# Fitting an antibody Fv to a helix-turn-helix protein

The antibody covered a patch near the N-terminus of a helix-turn-helix protein from Hydrogenoanaerobacterium saccharovorans: an opening loop, a helix rich in lysine and arginine, and the turn leading into the next helix. All structures and binding effects described here came from computed models of the complex, not from measurements.

Target sequence: MNLMTKIEARRKCKGLSRAELSRQSGVPIRTLESWEAGINVPRDVYQLYKVSKVLNCHIENLIEVDDD

Starting Fv: VH: EVQLVESGAEVKKPGASVKVSCKASGYTFRISIMHWVRQAPGQRLEWMGWILIIDGKTKYSQKFQDRVTITRDTSASTAYMELSSLRSEDTAIYYCARMDLGDSSSVDSSFPWYLGYWGQGTLVTVSS VL: QSALTQPASVSGSPGQSITISCTGTSSDVGGYNHVSWFQQHPGKAPKLMLYDVSKRPSGVSSRFSGSKSGNTASLTISGLQAEDEADYYCSSSAGDDTLVFGGGTKLTVL

Numbering runs sequentially along each chain rather than following an antibody scheme. Antibody residues are marked VH or VL, and unmarked residues belong to the target.

## The heavy-chain loops along the first helix

Incorporating VH D55→L was predicted to reduce affinity sharply. In the starting design, this CDR-H2 aspartate formed a salt bridge with R10 on the target helix. Leucine is similar in size but uncharged, and the mutant could not be placed reliably on the target. Loss of the charge pair was the likely cause, and the aspartate stayed.

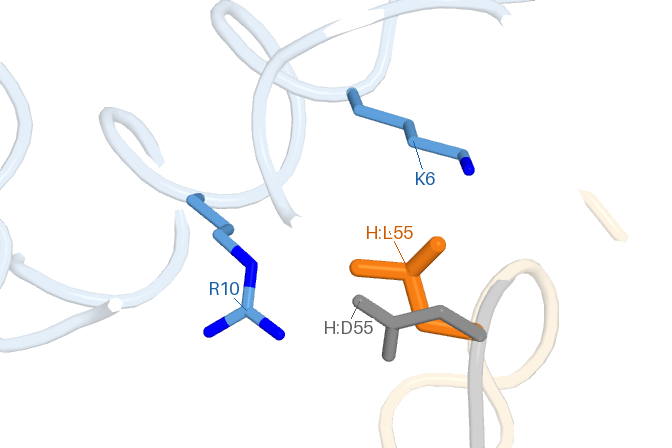
VH D55→L near K6 and R10, with the old side chain in gray, the new one in orange and target residues in blue. In every panel, a dashed line is a polar contact in that particular model; some don't hold up in repeat predictions, and the text doesn't count them.

Against the target, the VH I31→D mutant performed better in the models than the starting design. The CDR-H1 isoleucine had rested against M4, whereas aspartate only grazed N2, L3 and M4, and neighbouring VH R30 gained contact with L3. A polar residue may have suited the edge of this loop better than a branched hydrophobic one. The mutant became the parent sequence, meaning the best design so far and the basis for further substitutions.

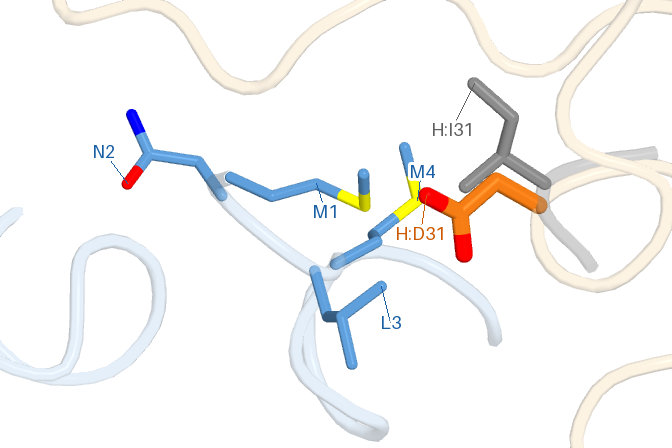
VH I31→D beside target residues M1, N2, L3 and M4.

Next came VH L101→N + VH S106→Y, which greatly diminished predicted binding. In CDR-H3, VH L101 had nestled against M4, A9 and K12 and hydrogen-bonded to K12 through its backbone, while VH S106 only brushed R18. The mutant gave no trustworthy binding arrangement and was dropped. Putting a polar amide into a hydrophobic contact was a plausible cause, but the bulky tyrosine could also have contributed.

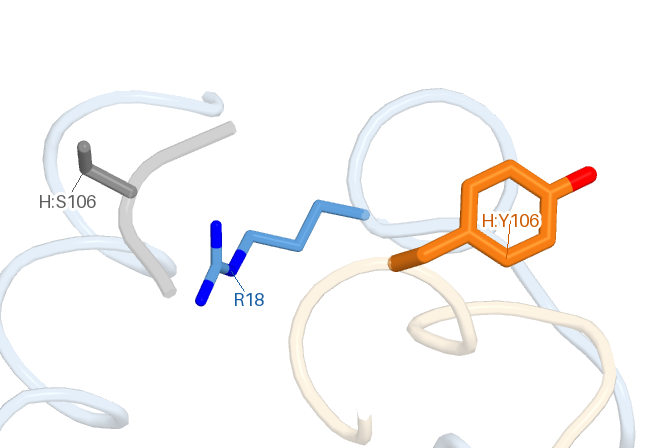
VH S106→Y near R18, with the mutant laid onto the earlier design's pose.

VH D31→G + VH D108→S was expected to weaken the complex. Glycine gave up the light contacts of VH D31 with the opening loop. In CDR-H3, VH D108 had lain against S17 and R18 and hydrogen-bonded to the backbone of R18 and A19, while serine scarcely reached R18. Both sites lost contact, so neither could take the blame alone, and the parent sequence was retained.

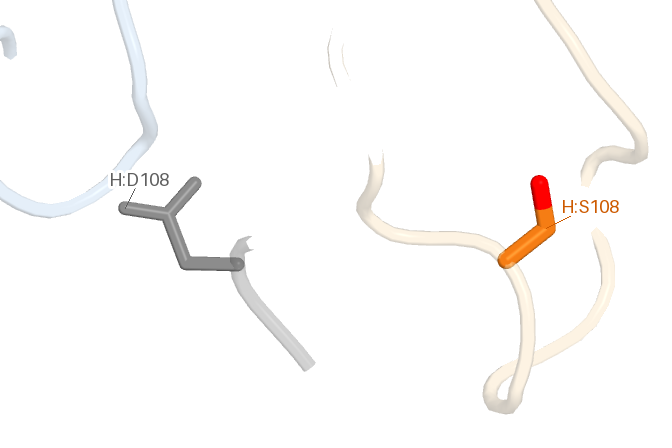
VH D108→S, with the old binder laid onto the new pose and no target residue close enough to draw.

Introducing VH D55→R + VH S110→D lowered predicted affinity steeply. Arginine put a positive charge where aspartate had paired with R10, and VH S110 in CDR-H3 had had no stable contact to lose. No dependable complex emerged, and the pair was discarded. Although the two substitutions were not separated, the result agreed with VH D55→L in suggesting that R10 needed an acidic partner.

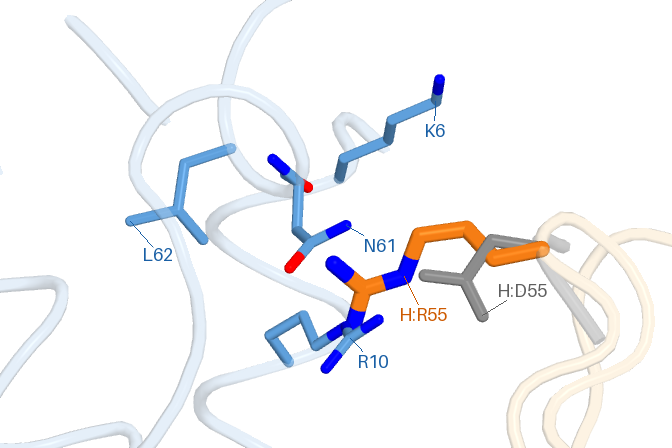
VH D55→R laid onto the earlier design's pose, with K6, R10, N61 and L62 drawn.

The VH K57→L + VH V107→S mutant outperformed the parent sequence in predicted binding. In CDR-H2, VH K57 had leaned on R10, bringing two positive charges together. Leucine kept that contact without the repulsion, which probably helped. Meanwhile, serine gave up the faint contact of VH V107 with R18, and VH L52 eased away from R10. The individual contributions were unresolved, and both substitutions were carried forward.

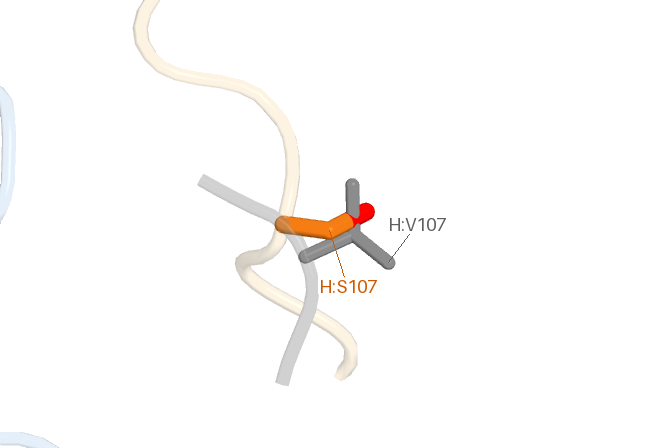
VH V107→S, with no target residue near enough to be shown.

## CDR-H3 and CDR-L3 at the end of the helix

When VH D103→E was examined, modelled binding was essentially unaffected. Both residues hydrogen-bonded to K12 through their own backbone, an interaction that need not depend on side-chain length. The parent sequence kept its aspartate.

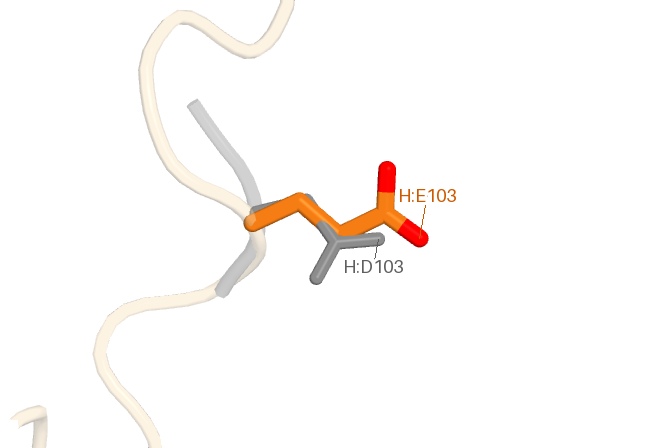
VH D103→E, with no target residue within drawing distance.

VL S93→K was expected to strengthen the complex. The CDR-L3 serine had made no lasting contact, but lysine reached far enough to lie against K14, and VH W113 regained a hydrogen bond to the C13 backbone that had been present in the starting design. Two lysines might seem poor neighbours, yet their long hydrocarbon stems can pack together, and VL D97, the salt-bridge partner of K14, may have tempered the repulsion. This substitution joined the parent sequence.

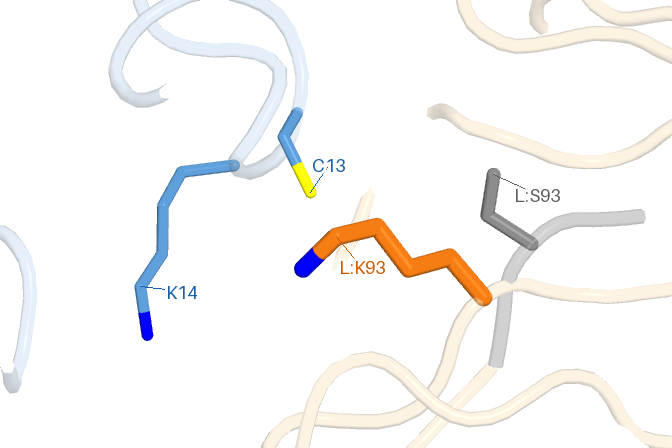
VL S93→K alongside C13 and K14.

## The surface around A9, C13 and M4

Incorporating VH L52→V cut predicted affinity by a large margin. The CDR-H2 leucine had only skimmed A9 and R10, and valine made similarly light contact with A9 and C13. The clearer change was at VH I54, which left K6 and A9 for M4. The shorter, beta-branched valine may have altered how the whole loop sat on the helix, so even a lightly contacting residue could matter. Leucine was retained.

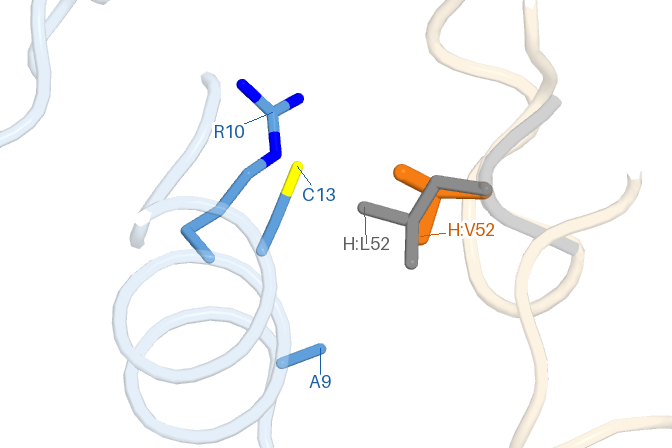
VH L52→V with target residues A9, R10 and C13.

Against the target, the VH I33→V mutant was computed to perform on par with the parent sequence. Isoleucine in this CDR-H1 position had sat firmly against C13, while valine, one carbon smaller, only just reached it. That loosening was apparently tolerated, but the substitution was not adopted.

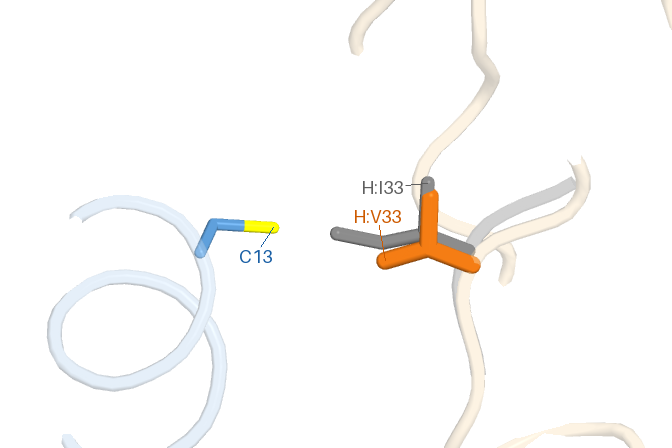
VH I33→V next to C13.

VH D103→E was then examined in the updated parent sequence, and predicted binding was again about the same. Either acid made only glancing contact with K12. VH F111 picked up a contact with L16, without any evident benefit overall, and aspartate remained.

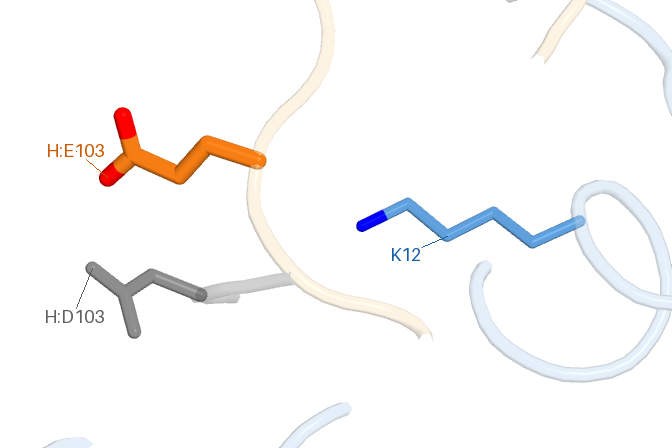
VH D103→E near K12, with the old binder laid onto the new pose.

VH D31→N was expected to leave the strength of the complex unchanged. By this stage the aspartate was resting against M4, and asparagine did likewise. Since the two have nearly the same shape, the negative charge seemed dispensable here. The parent sequence stayed as it was.

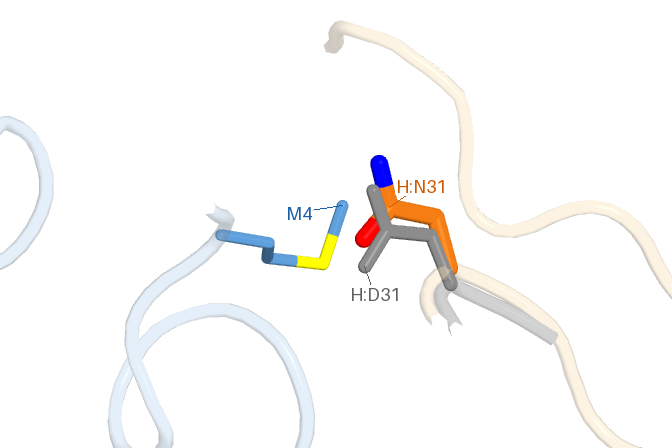
VH D31→N beside M4.

Combining VH I33→Y + VH D103→E reduced modelled affinity severely. Tyrosine still lay against C13, and glutamate brushed M4, E8 and K12. Around them, VH I54 moved from A9 to M4, VH L52 settled against A9, and VH S104 gained a hydrogen bond to E8. Because VH D103→E alone had been neutral in this same parent sequence, tyrosine was the likelier culprit, perhaps because its ring displaced CDR-H2. The shift of VH I54 echoed the one seen with VH L52→V. Neither substitution was kept.

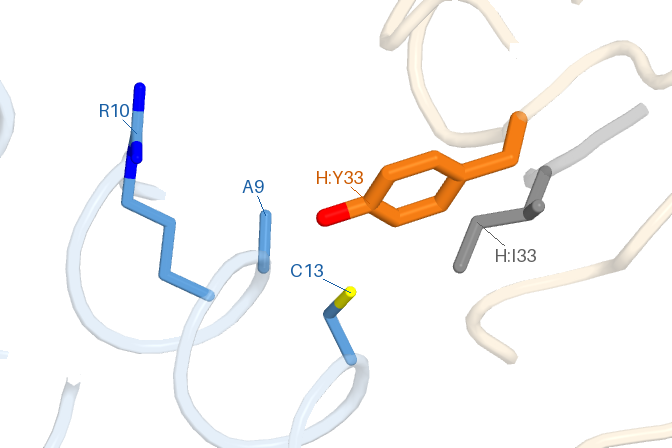
VH I33→Y with A9, R10 and C13.

## The two flanks: the opening loop and the turn at S17

The VH D31→E + VH D108→S mutant was predicted to bind better than the parent sequence. Glutamate preserved the contact with M4. VH D108 had by now been only grazing S17, whereas serine made a backbone hydrogen bond to it, and VH L52 gained contact with C13. Both substitutions were carried forward.

The same serine had appeared in a losing mutant alongside VH D31→G. In that earlier setting, VH D108 had hydrogen bonds to lose, and glycine offered M4 no side chain. Either difference could have explained the opposite outcomes.

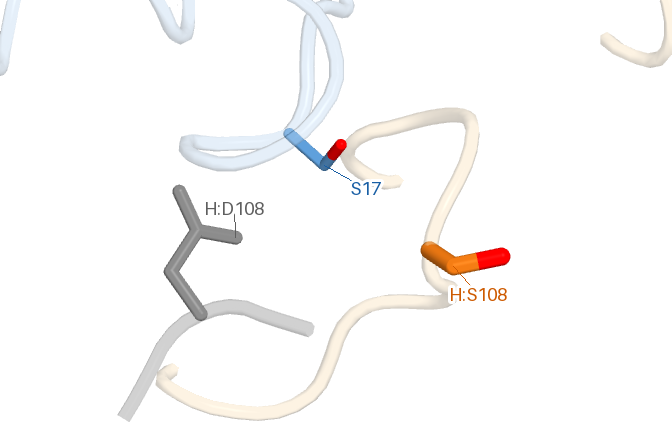
VH D108→S near S17, with the old binder laid onto the new pose.

With VH E31→P + VH S110→R, computed binding was greatly diminished. Proline still contacted M4, and arginine formed a salt bridge with E20 where serine had merely skimmed G15, L16 and S17. However, VH F111 lost its backbone-to-backbone hydrogen bond with G15, and VH L52 slid from C13 to A9. Arginine may have pulled CDR-H3 off the turn, or proline may have strained CDR-H1. The new salt bridge did not compensate, and the pair was rejected.

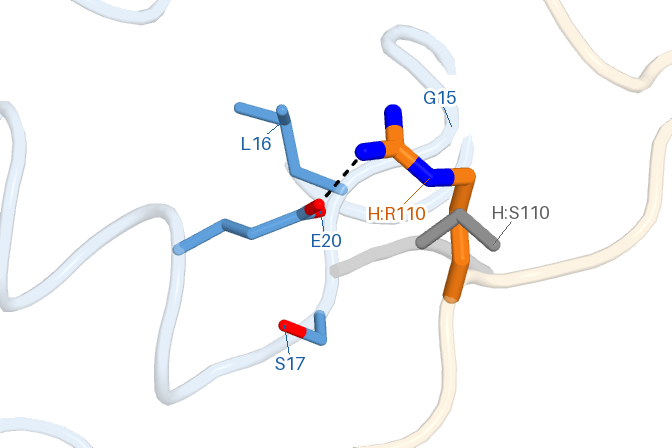
VH S110→R with G15, L16, S17 and E20.

VH R30→K was expected to weaken the complex. The CDR-H1 arginine had hydrogen-bonded to the M4 backbone, while lysine made only slight contact with L3, and VH L52 lost its hold on C13. As the charge was conserved, the reach and hydrogen-bonding geometry of the guanidinium group probably made the difference. Arginine stayed.

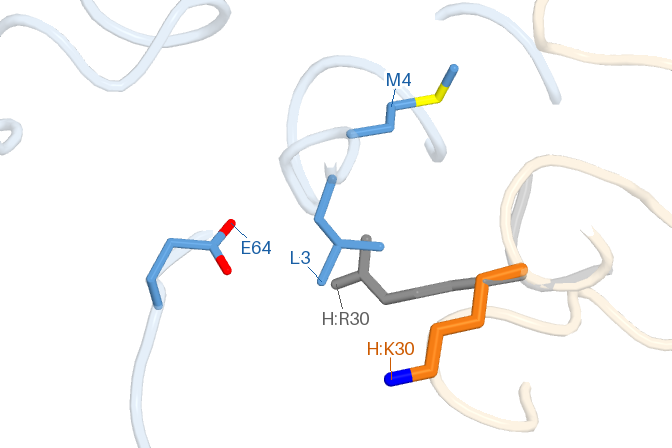
VH R30→K near L3, M4 and E64.

## The interface as a whole

The best design overall was the one produced by VH D31→E + VH D108→S. Relative to the start, it carried VH I31→E + VH K57→L + VH V107→S + VH D108→S + VL S93→K. Its predicted binding was far better than that of the starting Fv, and its interface was modelled with confidence.

Final Fv: VH: EVQLVESGAEVKKPGASVKVSCKASGYTFRESIMHWVRQAPGQRLEWMGWILIIDGLTKYSQKFQDRVTITRDTSASTAYMELSSLRSEDTAIYYCARMDLGDSSSSSSSFPWYLGYWGQGTLVTVSS VL: QSALTQPASVSGSPGQSITISCTGTSSDVGGYNHVSWFQQHPGKAPKLMLYDVSKRPSGVSSRFSGSKSGNTASLTISGLQAEDEADYYCSSKAGDDTLVFGGGTKLTVL

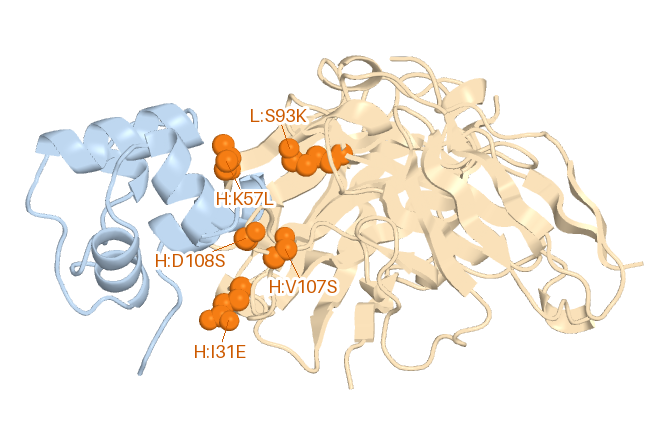
The whole final complex, with the target in pale blue, the binder in pale orange and side chains that differ from the start as orange spheres.

Along the helix, the predictions favored hydrophobic contacts bordered by acidic partners for the basic residues. VH L101 covered M4, A9 and K12, VH I54 met K6 and A9, and VH I33, VH W50 and VH L52 gathered around C13. R10 was best served by aspartate at VH 55 with neutral leucine at VH 57, and K14 by aspartate at VL 97 with the long side chain of lysine at VL 93.

On the flanks, the favored design held the target through backbone hydrogen bonds: VH R30 to M4, VH W113 to C13, VH F111 to G15 and VH S108 to S17. VH 31 accepted aspartate, asparagine or glutamate beside M4, and VH 103 took either acid.

The models argued against removing the acid at VH 55, shortening VH L52 or exchanging VH R30 for lysine. With less certainty, since these came in pairs, they also disfavored a large ring at VH 33, a polar residue at VH 101, glycine or proline at VH 31, and a salt bridge from VH 110 gained at the expense of the backbone pairing with G15.